# Side-chain substitutions in a minibinder for a Xanthocytophaga PEGA domain protein

The target is a PEGA domain-containing protein from Xanthocytophaga, and the sequence used here may be just one domain of it. The binding site lies mostly across beta strands and their adjoining loops, with a mix of aromatic, polar and charged side chains. All structures and effects below come from a computational model and remain unverified by experiment.

Target sequence: MATPITISAFSDSGWVKVYINGDKVLHGSGTATIELDNGIHFLTYFVQGLPGDNYSVAIVDPPAELWAVKGNLKLNHTTGQHGITI

Starting binder, a 93-residue helical miniprotein: QILFDFDFVAEYGLDVSIEKVIKAVSELQKRAKEQGIKLSEDEAKFIVQIAIILLNDDEDSDEKIDNKLFFKVSQIPNFEKIVNIAFQYFKEQ

The predicted pose of the binder on its target:
């Protein structure tokens, strides 16, 4: 059974790359919807821009998987990872 | 092994050759050691890949990431600083 997951990313002046299980699903600011089977998955994100830029990465649908990171860049980049259980 | 696991992106990759990646891995290990951080070859290879991902703005690129290796490597001490060392090295090139 596959569950649609909607991911949102934002960066003031740069971009965000979002990967699910090693595959790029989003490049830039915007949204993407993908389907995930039952199990454990990984969201890995890479943000590039200017010190002081605001950024965010979020799962915005479905309600059971809601998650977000928000911040501002201290360097020209940041990166991180979030586990998704379906 | 690292040579076959890297898909170099044409937009950025006219200057990001396999030889440049090999040199970057060695230089990252050297610069990290100067900061008191000992990186294994595998850790350095992966952090170089992260730096390349952070510099590649080609929307059509098909680079992959090992998510389990990311989880492991991201826990090393001073991970963000080491990534920045690799990032700045490639900007110098």
């Amino acid at each position: 059974m596959a569950t649609p997951i909607t991911i949102s990313a934002f960066s003031d002046s740069g971009w965000v790359k979002v990967y699910i299980n090693g595959d790029k699903v989003l490049h830039g600011s915007g949204t993407a919807t993908i389907e995930l089977d039952n199990g454990i998955h990984f969201l890995t994100y890479f943000v590039q821009g200017l010190p002081g830029d605001n950024y965010s990465v979020a799962i915005v649908d479905p309600p059971a998987e809601l998650w977000a990171v928000k911040g501002n860049l201290k360097l020209n980049h940041t990166t991180g990872q979030h586990g998704i259980t379906i | 092994q690292i040579l076959f696991d890297f898909d170099f992106v044409a937009e950025y990759g006219l200057d990001v050759s396999i030889e440049k990646v090999i040199k970057a891995v060695s230089e990252l290990q050297k610069r990290a050691k100067e900061q008191g951080i000992k990186l294994s070859e595998d850790e350095a290879k992966f952090i170089v890949q992260i730096a390349i991902i952070l510099l590649n703005d080609d929307e059509d690129s098909d680079e992959k990431i090992d998510n389990k290796l990311f989880f492991k490597v991201s826990q090393i001490p001073n991970f963000e600083k080491i990534v920045n060392i690799a990032f700045q090295y490639f900007k110098e090139q």

Each mutant is built from, and compared with, the best design so far, called the parent sequence. Substitutions are always in the binder.

## Leu54 to Val, Phe70 to Tyr, Glu80 to Asp, Val83 to His

Leu54 rests against the target's Phe46 and His77, while Phe70 covers its Thr44, Phe46 and Thr79 through Gln81. Glu80 hydrogen-bonds to target Thr78, and Val83 touches target His77.

The mutant is predicted to impair binding severely. The model cannot place it reliably, so no single substitution can be blamed.

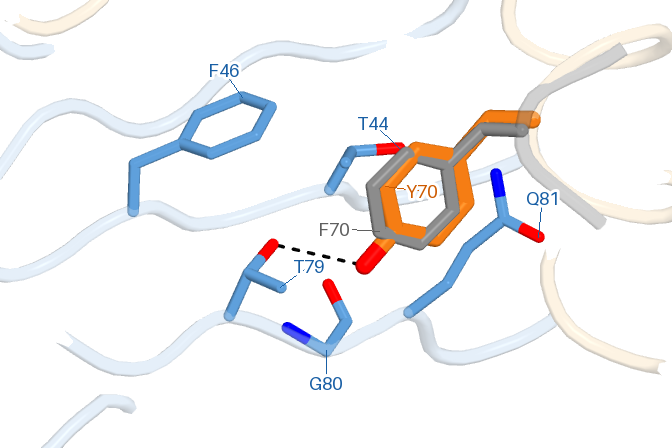
Phe70 to Tyr beside target Thr44, Phe46 and Gln81, with the old side chain gray, the new one orange and target residues blue. Here and below, any dashes link polar atoms that lie close in one sampled model; the description keeps to bonds found in a majority of the models.

## Asn67 to Pro, Asn84 to Asp

Asn67, in helix 4, touches the target's Asn21 and Phe42, and its backbone hydrogen-bonds to target Gln81. Asn84, in helix 5, meets target Leu75 and hydrogen-bonds to target His77.

This pair is predicted to improve binding and enters the parent sequence. Both new residues keep the old contacts, leaving the gain unexplained, although proline may stiffen the backbone in a useful shape.

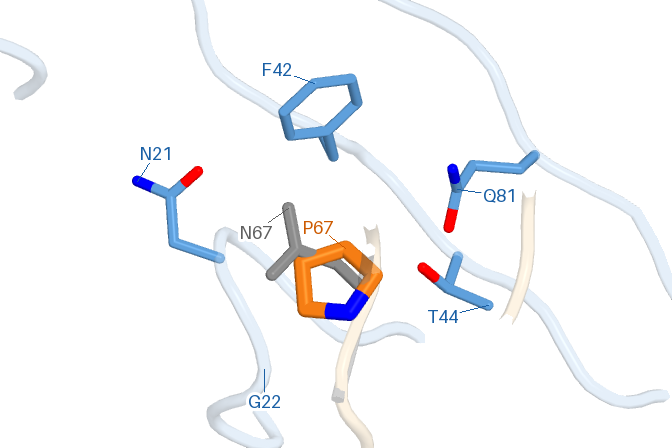
Asn67 to Pro near target Asn21, Phe42 and Gln81.

## Ile2 to Phe, Gln49 to Phe

Neither Ile2, near the binder's N-terminus, nor Gln49, in helix 3, has a lasting contact with the target.

The change is predicted to be harmless but no help, and the parent sequence stays. Neither ring engages the target, which probably explains the indifference.

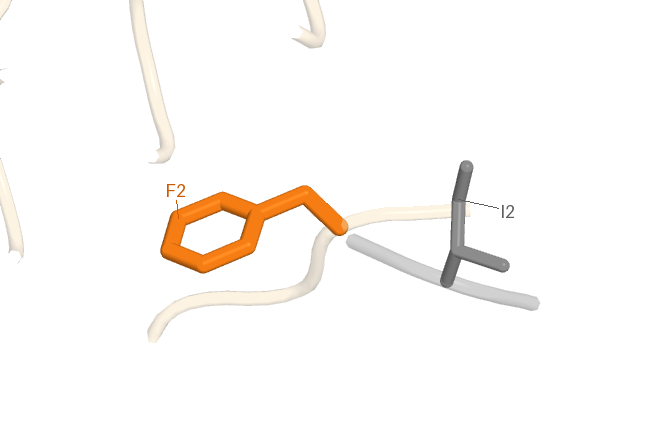
Ile2 to Phe, with no target residue close enough to draw.

## Lys20 to Thr, Glu63 to Asp, Phe71 to Gln, Lys72 to Glu

Glu63, in a loop, forms a salt bridge with the target's Lys17 and both touches and hydrogen-bonds to its Tyr19. Phe71 grazes target Gln81, while Lys20 and Lys72 make no sustained contact.

The set is computed to be favorable and is carried forward. The shorter Asp63 keeps the salt bridge and hydrogen bond. Elsewhere, the backbones of binder Leu54 and Asp57 gain hydrogen bonds to target Gln48 and His27, respectively, and binder Ile65 reaches target Thr44. The interface may settle more snugly, though no one substitution can take credit.

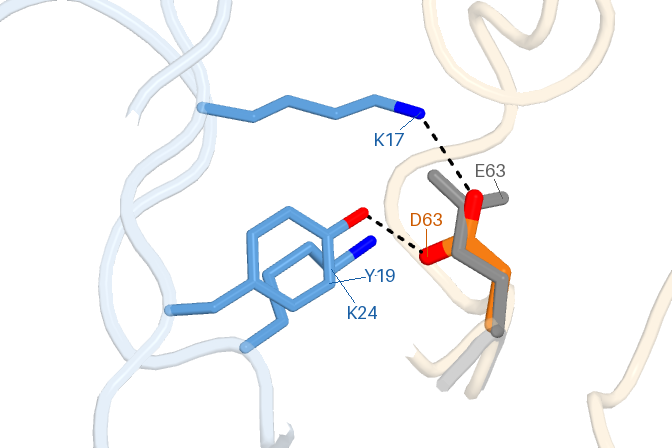
Glu63 to Asp with target Lys17, Tyr19 and Lys24.

## Asp57 to Lys, Ser61 to Asp, Ile65 to Ala, Gln71 to Glu

Asp57 hydrogen-bonds to the target's Trp15 and His27, and the Ser61 backbone to its Lys24. Ile65 nestles among target Tyr19, Gly22, Thr44 and Phe46, while Gln71 is peripheral.

These substitutions are predicted to be very harmful, and no dependable complex emerges. Alanine would leave much of the space around position 65 empty, one plausible cause among several.

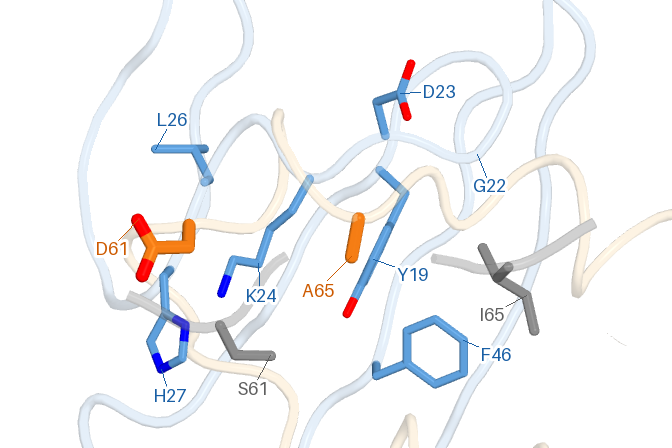
Ile65 to Ala and Ser61 to Asp, overlaid on the parent's pose near target Tyr19, Lys24 and Phe46.

## Ile53 to Trp, Asn56 to Asp, Glu59 to Ala, Lys64 to Arg

Ile53 touches the target's Tyr19 and Phe46, and both its backbone and that of Asn56 bond to target Lys17. Glu59 lies against target His27, and Lys64 pairs with target Asp23.

The combination is computed to be unfavorable. Arg64 keeps the salt bridge and adds a hydrogen bond to target Asn21, but Trp53 loses Tyr19, and binder Ile50 and Val83 lose their target contacts. The bulky tryptophan may disturb the fit.

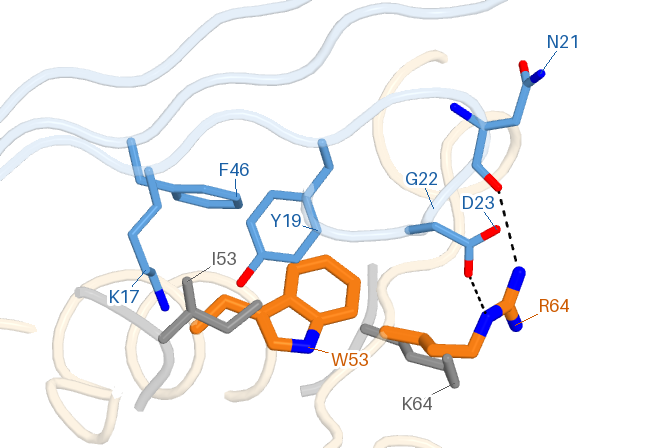
Ile53 to Trp and Lys64 to Arg near target Tyr19, Asp23 and Phe46.

## Leu54 to Ser, Asp84 to Ala

Leu54, in helix 3, spans the target's Phe46 and His77. Asp84 also meets His77, through a hydrogen bond.

Shrinking both is predicted to impair binding greatly. Ser54 and Ala84 only brush the target, so lost nonpolar contact and lost hydrogen bonds may both contribute.

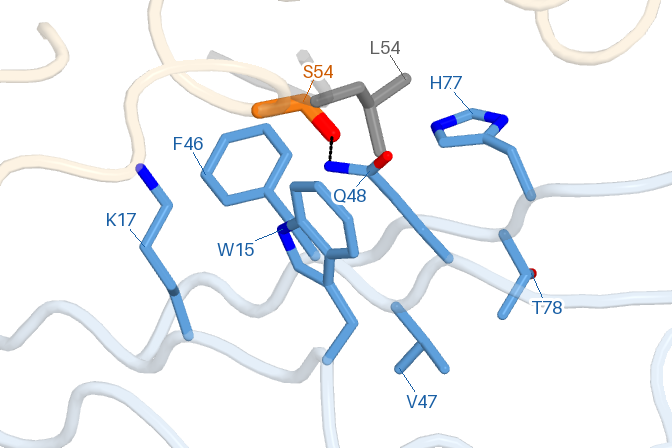
Leu54 to Ser beside target Phe46, Gln48 and His77.

## Phe70 to Tyr, Asp84 to Asn

Phe70 lies over the target's Thr44, Phe46 and Thr79 through Gln81. Position 84, next to target Leu75 and His77, returns to its original residue.

The predicted effect is neutral, and the parent sequence is retained. Tyr70 gives up Phe46 but hydrogen-bonds to Thr79 and the Gly80 backbone, perhaps an even trade. Asn84 keeps the same contacts as aspartate. Tyrosine alone is therefore unlikely to explain the first mutant's result.

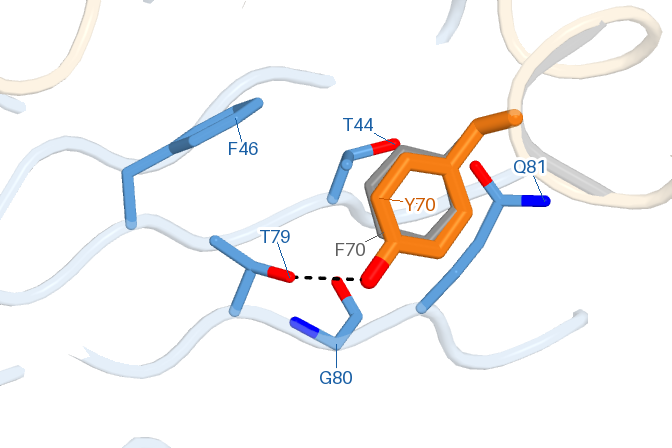
Phe70 to Tyr with target Phe46, Thr79 and Gly80.

## Ile50 to Phe, Leu54 to His, Asp57 to Thr, Asp84 to Asn

Ile50 and Leu54 both lean on the target's Phe46. Asp57 bonds to target Trp15 and His27, and Asp84 to target His77.

This mutant is computed to be strongly unfavorable, with no trustworthy binding arrangement. Asn84 has already been tolerated, so suspicion falls on the other substitutions, particularly the rings that might crowd Phe46.

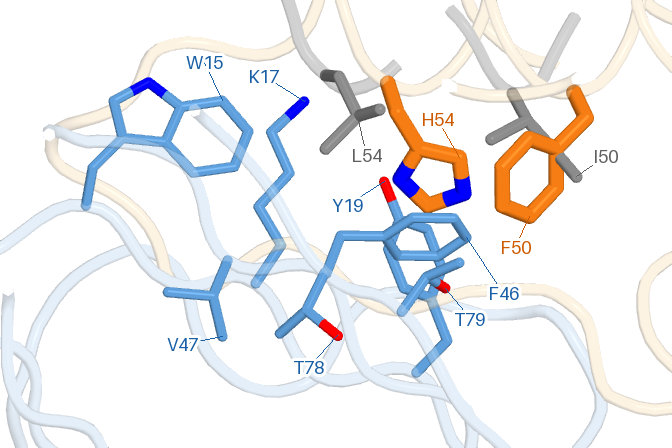
Leu54 to His and Ile50 to Phe, overlaid on the parent's pose near target Trp15, Tyr19 and Phe46.

## Ile53 to Phe, Leu55 to Arg, Lys64 to Ile, Ile65 to Glu

Ile53 and Ile65 share the target's Tyr19 and Phe46. Leu55 skims target Trp15 and Gln48, and Lys64 forms the salt bridge to target Asp23.

A large loss of binding is predicted, and the binder's position becomes uncertain. Ile64 cannot form a salt bridge, and Glu65 would put a charge against aromatic rings, either of which could be costly.

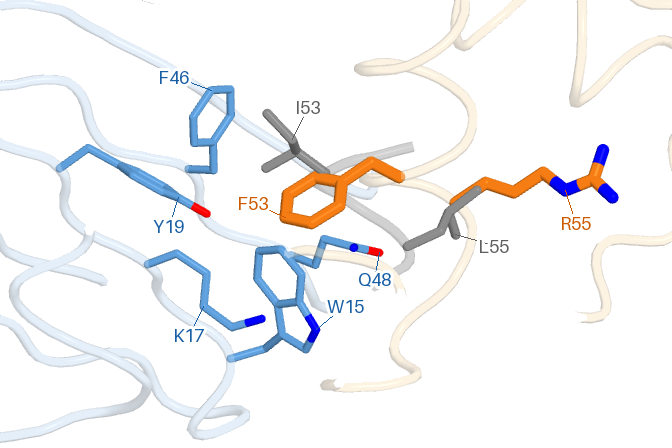
Ile53 to Phe and Leu55 to Arg near target Trp15, Tyr19 and Phe46.

## Leu54 to Phe, Ile65 to Arg

Leu54 and Ile65 each press an aliphatic side chain against the target's Phe46, one from a helix and one from a loop.

The pair is predicted to be highly harmful. With no reliable complex to inspect, the cause is unclear, but a rigid ring and a long charged chain may fit poorly where compact nonpolar groups sat.

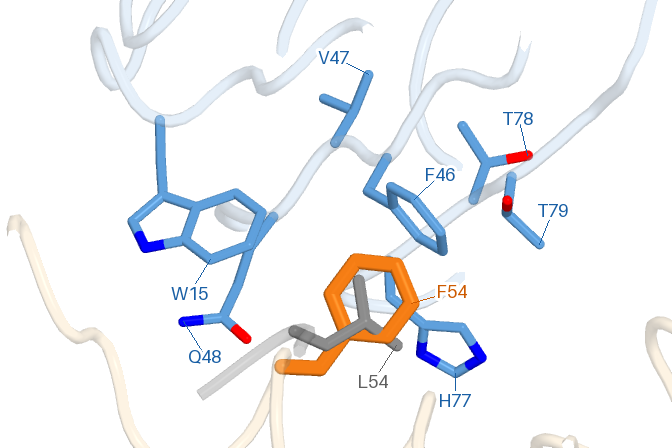
Leu54 to Phe beside target Phe46, Gln48 and His77.

## Leu54 to Arg, Leu55 to Ile

Leu54 sits against the target's Phe46 and His77, whereas Leu55 has only glancing contact with its Trp15 and Gln48.

Predicted binding falls sharply. Arg54 hydrogen-bonds to target Gln48, Asn76 and His77 but leaves Phe46, and binder Val83 and Asp84 lose contacts around His77. The new polar bonds apparently cannot repay the disrupted packing.

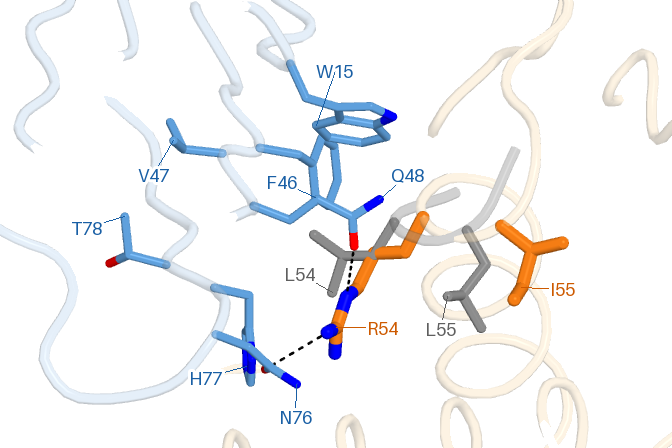
Leu54 to Arg and Leu55 to Ile near target Phe46, Gln48, Asn76 and His77.

## Ile50 to Leu, Leu54 to Asn

Both helix 3 residues touch the target's Phe46, and Leu54 also reaches its His77.

The mutant is predicted to be harmful. Both replacements still meet Phe46, but Asn54 loses His77, and binder Asp57 loses its hydrogen bonds to the target. Asparagine roughly resembles leucine in shape, yet may be too polar here.

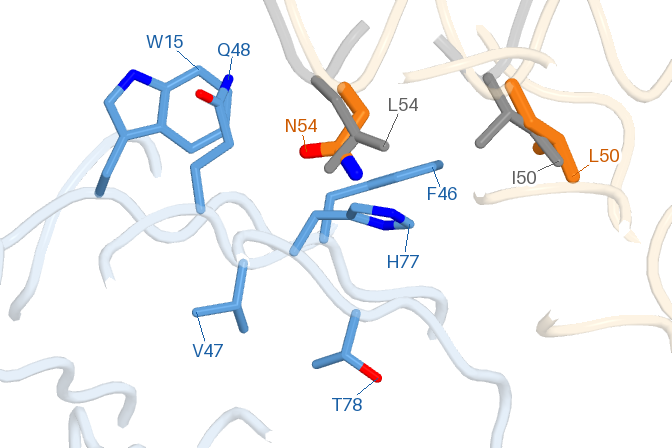
Leu54 to Asn and Ile50 to Leu near target Phe46 and His77.

## Leu54 to Arg, Asp58 to Asn

Leu54 bridges the target's Phe46 and His77, while the loop residue Asp58 lightly touches its Lys24 and His27.

These changes are computed to be very unfavorable. Asn58 stays marginal, while Arg54 again abandons Phe46 and binder Asp84 again loses its bond to His77. The same pattern with a different partner substitution points to arginine as the likely cause.

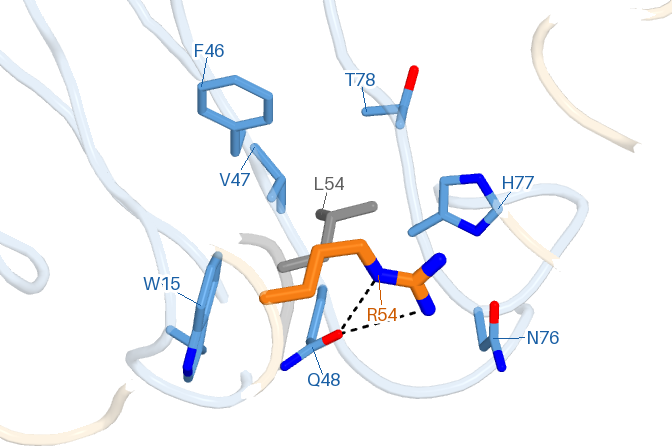
Leu54 to Arg with target Phe46, Gln48 and His77.

## Asp58 to Arg, Pro67 to Glu, Glu80 to Asp, Phe87 to Tyr

Pro67 touches the target's Asn21 and Phe42, and Phe87 rests on its Gln48, Asn76 and His77. Asp58 and Glu80 make only faint contact in the parent sequence.

Together they are predicted to impair binding. Glu67 adds hydrogen bonds to target Asn21, Gly22 and Thr44, and Tyr87 adds one to Gln48. However, binder Leu54, Asp57 and Ser61 lose backbone bonds to the target, suggesting that local gains come at the expense of the overall fit.

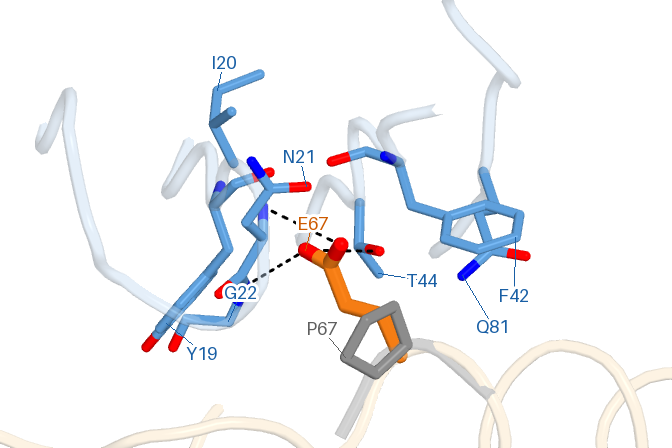
Pro67 to Glu among target Asn21, Gly22, Phe42 and Thr44.

## Ile50 to Val, Asp58 to Gln, Phe70 to Met, Gln88 to Ser

Ile50 and Phe70 both contact the target's Phe46. Asp58 sits loosely by target Lys24 and His27, and Gln88 by target Asn76.

The mutant is predicted to impair binding heavily, and the model settles on no convincing placement. A shorter side chain at 50 and the loss of the flat ring at 70 could both thin the central packing.

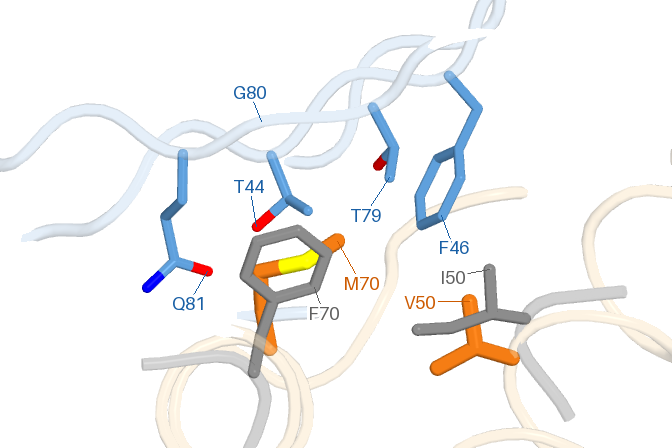
Phe70 to Met and Ile50 to Val, overlaid on the parent's pose near target Thr44, Phe46 and Gln81.

## What this target wants from a binder

The best design is the fourth mutant, which carries Lys20 to Thr, Glu63 to Asp, Asn67 to Pro, Phe71 to Gln, Lys72 to Glu and Asn84 to Asp. It is predicted to bind far better than the starting design, with a confidently modelled interface.

Final sequence: QILFDFDFVAEYGLDVSIETVIKAVSELQKRAKEQGIKLSEDEAKFIVQIAIILLNDDEDSDDKIDPKLFQEVSQIPNFEKIVDIAFQYFKEQ

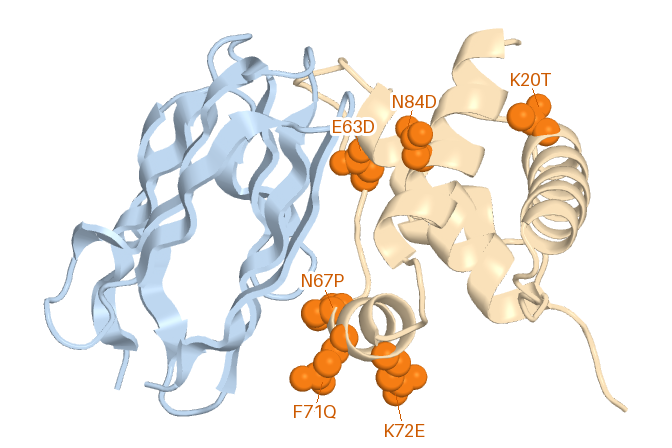
The final complex, with the target pale blue, the binder pale orange and side chains that differ from the start as orange spheres.

The predictions favor a nonpolar cluster around the target's Phe46, made of binder Ile50, Ile53, Leu54, Ile65 and Phe70. Every mutant that replaces Leu54 or Ile65 fares worse, although neither is ever changed alone. Position 70 appears to suit an aromatic ring, either Phe or Tyr.

Around that cluster, the favored design matches the target's charges, with Asp63 facing target Lys17 and Lys64 facing target Asp23. It keeps Asp57 bonded to target Trp15 and Pro67 beside target Phe42. Target His77 is flanked by Val83, Phe87 and a hydrogen-bonding Asp or Asn at position 84.

The predictions argue against shrinking the central aliphatic side chains, swapping them for rings or making them charged, and against chasing extra hydrogen bonds at the cost of the existing fit.